# Varying an antibody Fv against a RidA family protein

The target was a RidA family protein from Pseudomonadota.

Target (residues unprefixed): MAQRESNPSASVDRRNPATMWNMASGGFSQISIGEPGRIAFVSGQIAAAPGSADPPKDVAGQATLATASLAAALDELKASPQDILMMRVYVVNATTEAFQQVLSALRPLLGDAKPSMTTIGVQALYTPEILVEIEMAVRLP

Starting Fv (heavy chain H:, light chain L:, each numbered sequentially): VH: EVQLVQSGAEVKKPGASVKVSCKASGFRIAWRYIHWVRQRPGQGLEWIGWILALADLEMFDPKFQGKARITVDASISTAYLELSRLRSDDTAVYYCSRKNLDYWGQGTLVTVSS VL: AVVMTQTPLSLPVTLGQPASISCKSSQSLLNYFGLDALNWFQQRPGQSPKRLIYLADERDSGVPDRFSGSGSGTDFTLKISRVEAEDLGVYYCWQDFSSPITFGQGTKLEIK

Folding the sequences together gives this model.
Amino acid sequence: MAQRESNPSASVDRRNPATMWNMASGGFSQISIGEPGRIAFVSGQIAAAPGSADPPKDVAGQATLATASLAAALDELKASPQDILMMRVYVVNATTEAFQQVLSALRPLLGDAKPSMTTIGVQALYTPEILVEIEMAVRLP
Amino acid sequence: EVQLVQSGAEVKKPGASVKVSCKASGFRIAWRYIHWVRQRPGQGLEWIGWILALADLEMFDPKFQGKARITVDASISTAYLELSRLRSDDTAVYYCSRKNLDYWGQGTLVTVSS
Amino acid sequence: AVVMTQTPLSLPVTLGQPASISCKSSQSLLNYFGLDALNWFQQRPGQSPKRLIYLADERDSGVPDRFSGSGSGTDFTLKISRVEAEDLGVYYCWQDFSSPITFGQGTKLEIK
């Protein structure tokens, strides 16, 4: 039984119909429905931390820092992970293991929120040092 | 709306420990970098380190490694700095600050005298 | 560690006149995106520091436009176009490019 998450304004309606492929990861929803209202689009976030000249060399480390930037964006919007409609995850030279590392790094932020999601392997991101970039669309409460 | 409110002044003897608190309002403390910085009497600023509780990450100036610990209790929106083995030259005002040092607490004077 | 060197360390001023403070880093603070990880604080007597400038030249919210930052790489400048009494205090540059985060020695702005 899927449990619907709610917030003070209106909640995003998450649907995982039996007729659609149910992903074993269980970390996202097939359909996310927002009520009419304002939607914030958050530019792709990458690894950055105070006092860090270079990003971590590995996908897991970069995903952890990118997640911190997504958290900062949600905090700025006064939104919760339950308000996320869509996430797109971009990984350079992606493997299944790399995607799983990114999803694992997102878990502390997402908790039981299950946004709709696409994971995408790409040839390159803005600079050669960037291995992971994550964007999202957020319904404003 | 963002506020960082620190605990009151402390007087300690050499060898003791102290735990300074920093209560946040207006933001989610575990989702932001929280820094600790000190200012010794008549001197400039010294960065101690930061914590990002959401990601279980931290970074310290090497000279504070093993001497300082930074923790966050998200349930009460409070960060802590704990200093051990205090010496008289640890006498300073200790500040917490957020993110890129954009918001600062009021400071906590820790006096270490024999 | 990156050494931040401020000049002058003491800057006597006349109210209404301009002031200029230099900050030099021992290495470039320019990141991958062409942005400098250099910031400026103001600390008035008896108060906690307040951020004025970030990314070398971006004025923080609520900071009067008489404050401006400039420079890139290793050489940076904070300017006050017309010094007011409330501007007296100590000014610090600092970098968050590499760990440990380090500060300049401070420049005390005081009445001549």

All structures and binding effects were computed, not measured.

## 1. H:Trp31Val + H:Tyr33Val

In CDR-H1, H:Trp31 lay against Ala71, Leu74, Asp75, Pro81 and Leu109, while H:Tyr33 touched Ala49 and Pro50 and hydrogen-bonded to Ala48's backbone. Per the model, two valines probably impaired recognition, so the starting design remained the incumbent. H:Val31 reached only Ala71, Ala72 and Asp75, and H:Val33 only Pro50. Valine was probably too short at one or both sites.

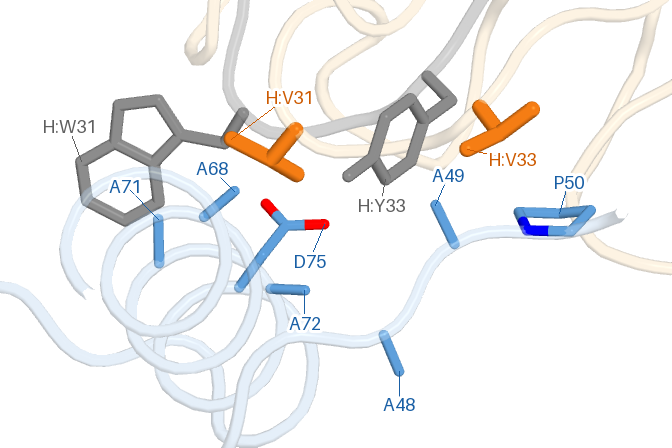
H:Trp31Val + H:Tyr33Val near Pro50, Ala71 and Asp75, with old side chains gray, new ones orange and target residues blue. The close-ups each come from a single predicted structure, whose polar contacts are dashed; the text goes by what most predictions agree on, which may be fewer bonds.

## 2. H:Arg28Asp + L:Phe97Ser

H:Arg28 salt-bridged Asp75 and hydrogen-bonded to the Leu74 and Ala79 backbones; L:Phe97, in CDR-L3, rested on Ala53. With these changes, the binder was expected to underperform the incumbent badly. Each position kept just backbone bonding. Placing a carboxylate beside Asp75, removing the ring from Ala53, or both could explain the drop.

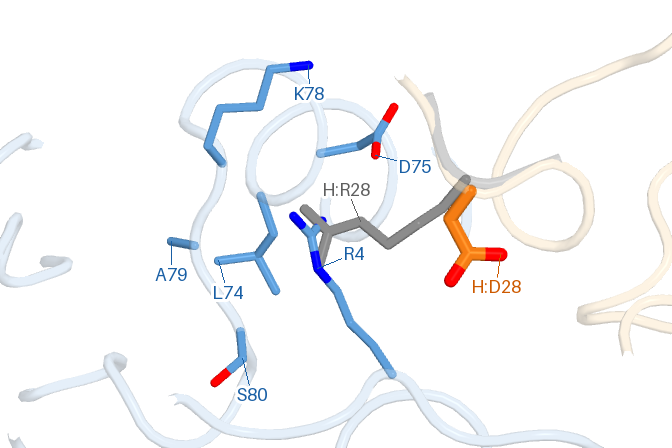
H:Arg28Asp near Leu74, Asp75 and Ala79.

## 3. H:Tyr33Leu + H:His35Ala

Both original rings pressed on the target's Pro50. The binder with leucine and alanine was predicted to bind far less avidly than the incumbent. It could not be placed reliably, perhaps because proline packs well against aromatic faces and two had gone.

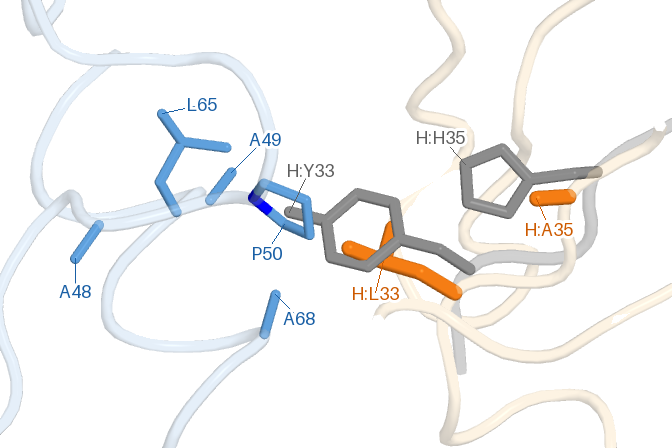
H:Tyr33Leu + H:His35Ala near Ala48, Ala49 and Pro50.

## 4. H:Phe27Leu + L:Phe33Gly

H:Phe27 only grazed Asp75, whereas L:Phe33, in CDR-L1, covered Ile46, Tyr126 and Ile130. The variant was modelled to associate about as readily as the incumbent, which stayed. H:Leu27 remained peripheral and glycine made no lasting contact, suggesting that this hydrophobic patch contributed little.

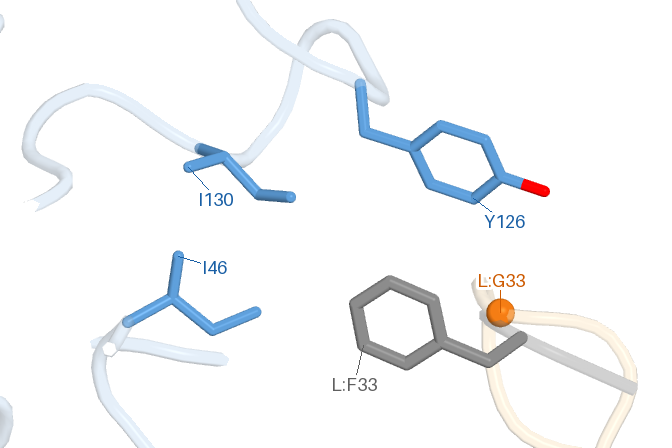
L:Phe33Gly near Ile46, Tyr126 and Ile130.

## 5. H:Trp50Gly + H:Leu54Phe

In CDR-H2, H:Trp50 lay against Pro50 and bonded to its backbone, while H:Leu54 touched Pro108 and Leu109. Per the model, these changes probably impaired recognition severely. H:Phe54 reached Thr67, Ala68, Ala71 and Leu109, but glycine offered nothing, and H:His35 also lost Pro50. Opening the enclosure around that proline was the likelier cause.

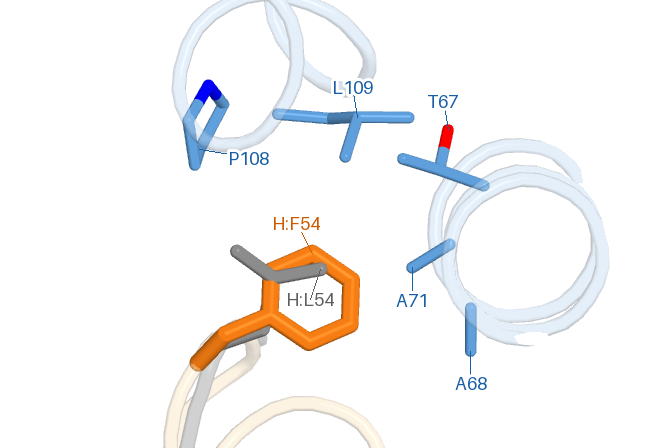
H:Leu54Phe near Thr67, Ala68, Ala71 and Leu109.

## 6. H:Phe27Leu + H:Tyr33Glu

H:Phe27 skirted Asp75, and H:Tyr33 lined the target's Ala48–Pro50 loop. With this pair included, the binder was expected to fall far behind the incumbent. No dependable pose emerged. Since H:Phe27Leu had been tolerated in variant 4, the likely problem was a charge replacing the ring against a nonpolar loop.

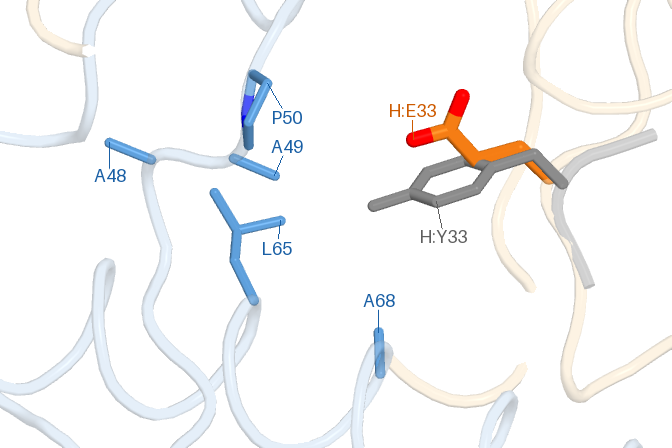
H:Tyr33Glu near Ala48, Ala49 and Pro50.

## 7. H:Ala55Val + L:Ser99Ala

H:Ala55, in CDR-H2, brushed Thr64, and L:Ser99, in CDR-L3, made a backbone hydrogen bond with Gly51. The binder with both changes was predicted to bind more avidly and became the incumbent. Valine now packed against Thr64, alanine kept the bond while nestling against Gly51, and L:Tyr32 gained Thr127. Snugger nonpolar packing at either site probably helped.

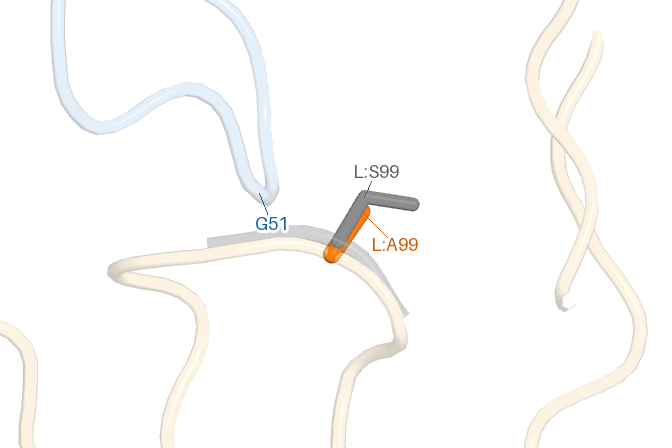
L:Ser99Ala beside Gly51.

## 8. H:Lys99Tyr + L:Ala37Leu

Neither H:Lys99 in CDR-H3 nor L:Ala37 in CDR-L1 consistently touched the target. The variant was modelled to associate more readily than the incumbent and replaced it, carrying both changes forward. Leucine reached Ala53, plausibly filling a gap, although H:Gly26 lost a backbone bond to Lys78. H:Tyr99 made no stable contact, so any contribution from it went unexplained.

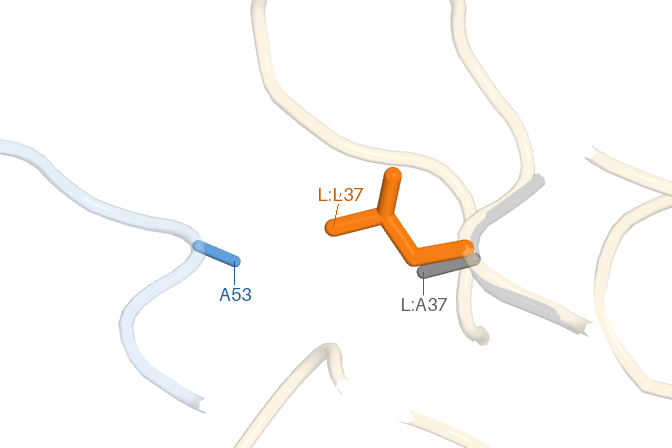
L:Ala37Leu beside Ala53.

## 9. H:Arg32Glu + H:Tyr33Asp

H:Arg32 lay on Ala72 and salt-bridged Asp75 and Glu76; its neighbor H:Tyr33 held the Pro50 loop. Per the model, two acids here probably impaired recognition greatly. The pose became uncertain. Glutamate would be repelled by the acidic helix, and aspartate would replace the ring beside Pro50, so either could have been responsible.

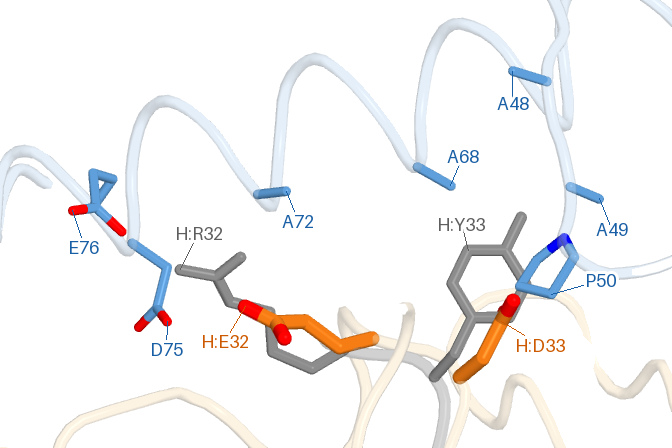
H:Arg32Glu + H:Tyr33Asp, overlaid on the earlier design's pose, near Pro50, Asp75 and Glu76.

## 10. H:Arg32Lys + L:Phe97Tyr

H:Arg32 spanned Ala72, Asp75 and Glu76, while L:Phe97 met Ala53 through packing and a backbone bond. With these substitutions, the binder was expected to underperform the incumbent. Tyrosine preserved both interactions. Lysine still bridged to Asp75 but lost Ala72 and Glu76, suggesting that positive charge alone could not replace arginine's broad, flat tip.

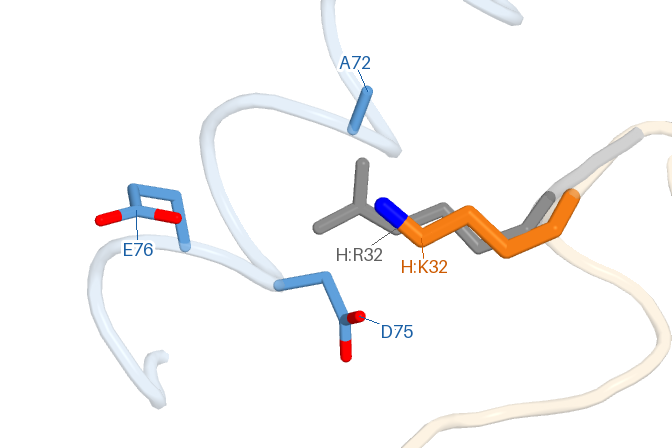
H:Arg32Lys near Ala72, Asp75 and Glu76.

## 11. H:Leu54Ile + L:Phe97Tyr

H:Leu54 touched Pro108 and Leu109, and L:Phe97 sat on Ala53. The binder with this pair was predicted to bind about as avidly as the incumbent, which was retained. Isoleucine kept only Leu109, while H:Val55 picked up Thr67. Tyrosine again mimicked phenylalanine, pointing to lysine as the liability in variant 10.

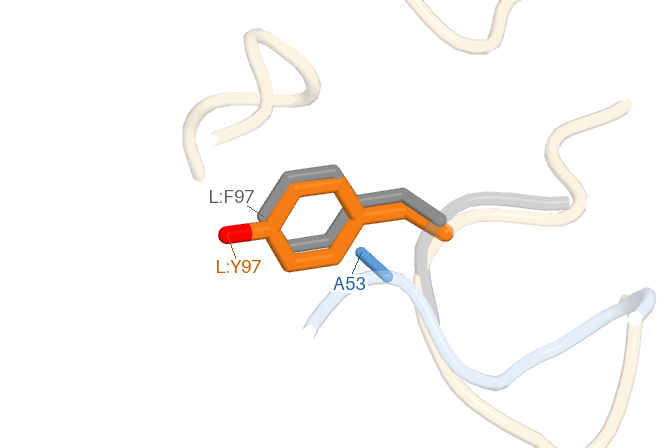
L:Phe97Tyr beside Ala53.

## 12. H:Arg32His + L:Phe33Met

H:Arg32 paired with the helix's Asp75 and Glu76, and L:Phe33 covered the Ile46 patch. The variant was modelled to associate about as readily as the incumbent and was not adopted. Methionine kept Tyr126 and Ile130. Histidine gave up the salt bridges but hydrogen-bonded to Asp75 and, unlike lysine, retained Ala72, so shape may have mattered more than charge.

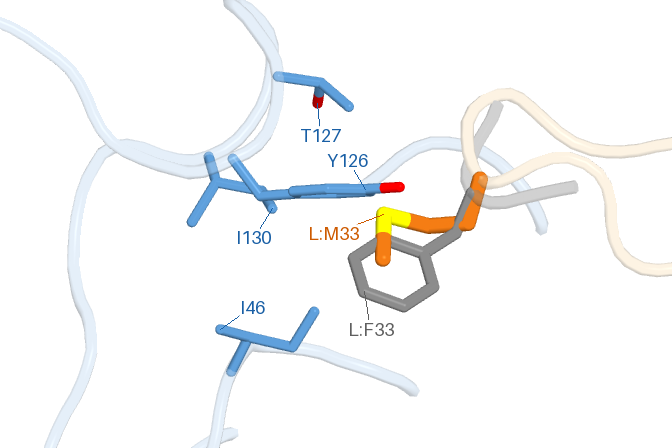
L:Phe33Met near Ile46, Tyr126 and Ile130.

## 13. L:Tyr32Arg + L:Phe33Leu

L:Tyr32 touched Pro55, Thr127, Glu129 and Ile130, next to L:Phe33 on its hydrophobic patch. Per the model, these changes probably left recognition intact, and the incumbent stood. Arginine salt-bridged Asp54 and Glu129, while leucine kept only Tyr126. The new charge pairs may merely have offset lost packing.

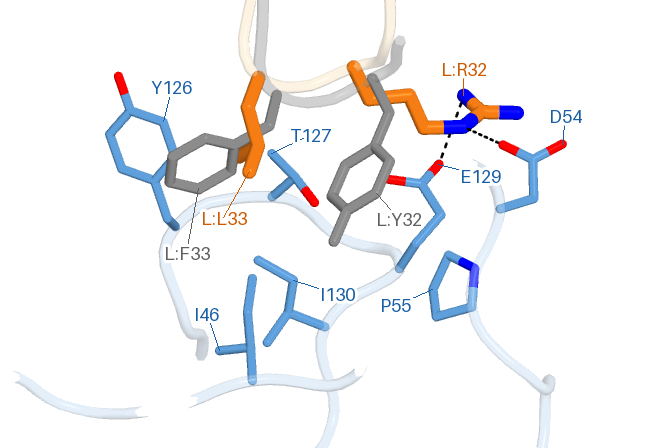
L:Tyr32Arg + L:Phe33Leu near Asp54, Tyr126 and Glu129.

## 14. H:Tyr33Phe + L:Tyr32Arg

H:Tyr33 bonded to Ala48's backbone, and L:Tyr32 lay across Pro55 and Glu129. With both replaced, the binder was expected to track the incumbent closely, without displacing it. Arginine this time bonded to Ala53's backbone and kept most of tyrosine's packing. Phenylalanine lost the Ala48 bond but held Ala49 and Pro50, implying that the ring mattered more than the hydroxyl.

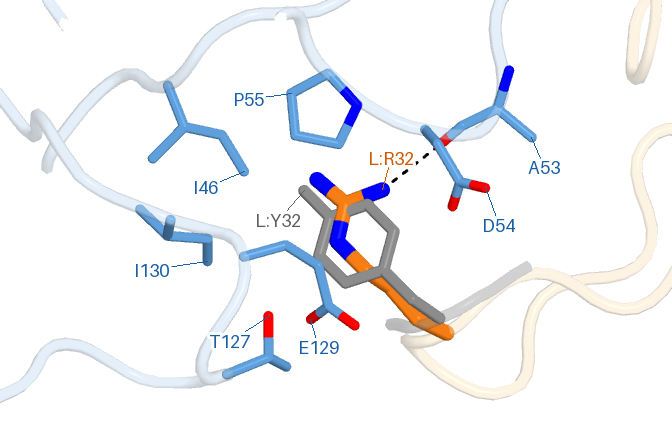
L:Tyr32Arg near Ala53, Pro55 and Glu129.

## 15. L:Ser98Pro + L:Ala99Gly

L:Ser98 scarcely reached Gly51, whereas L:Ala99 packed against it and bonded to its backbone. The binder with proline and glycine was predicted to bind less avidly than the incumbent. Proline gained a backbone bond to Ala53, but L:Phe97 lost its own, L:Leu37 lost contact with Ala53, and glycine hardly met Gly51. Altered backbone flexibility probably shifted CDR-L3's fit.

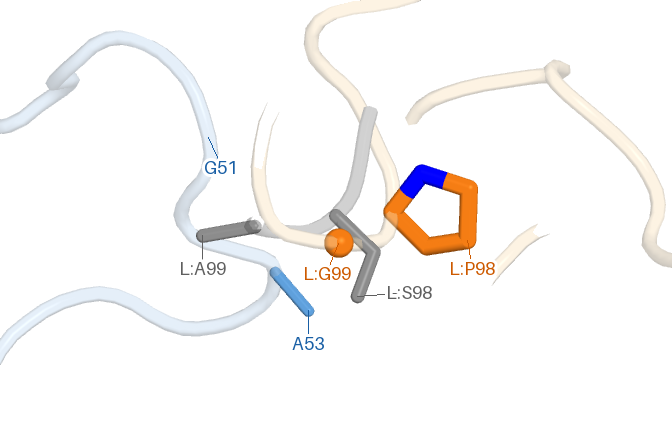
L:Ser98Pro + L:Ala99Gly near Gly51 and Ala53, with the old binder overlaid on the new pose.

## What this target wants

Variant 8 was the overall best, combining H:Ala55Val + H:Lys99Tyr + L:Ala37Leu + L:Ser99Ala. Its modelled interface was confident, and its predicted binding far better than the starting design's.

Final Fv: VH: EVQLVQSGAEVKKPGASVKVSCKASGFRIAWRYIHWVRQRPGQGLEWIGWILALVDLEMFDPKFQGKARITVDASISTAYLELSRLRSDDTAVYYCSRYNLDYWGQGTLVTVSS VL: AVVMTQTPLSLPVTLGQPASISCKSSQSLLNYFGLDLLNWFQQRPGQSPKRLIYLADERDSGVPDRFSGSGSGTDFTLKISRVEAEDLGVYYCWQDFSAPITFGQGTKLEIK

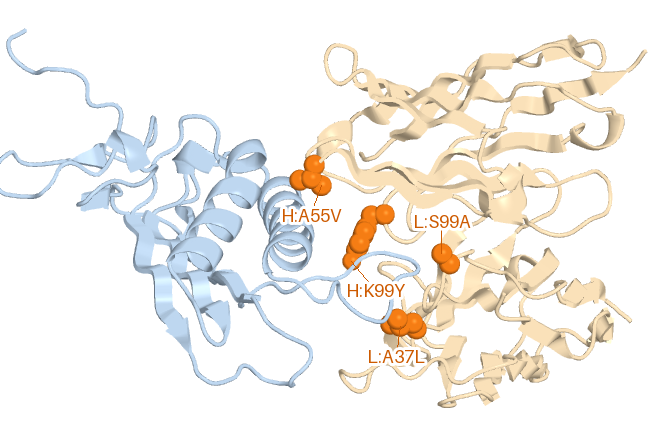
The final complex, target pale blue and binder pale orange, with side chains that differ from the start as orange spheres.

The predictions favored aromatic rings around the target's Pro50, supplied by H:Tyr33 (or phenylalanine), H:His35 and H:Trp50. Along the Ala71–Glu76 helix, they favored keeping H:Arg28, bulky H:Trp31, and arginine or histidine at H:32. The Gly51–Ala53 stretch suited CDR-L3's backbone bonds and an aromatic at L:97. Gains came with modest nonpolar side chains at H:55, L:37 and L:99, though all changes were tested in pairs. L:32 tolerated arginine, and L:33 even glycine.

On these predictions, a design should avoid acids facing Asp75, Glu76 or Pro50, lysine at H:32, loss of the rings around Pro50, and proline plus glycine at L:98 and L:99.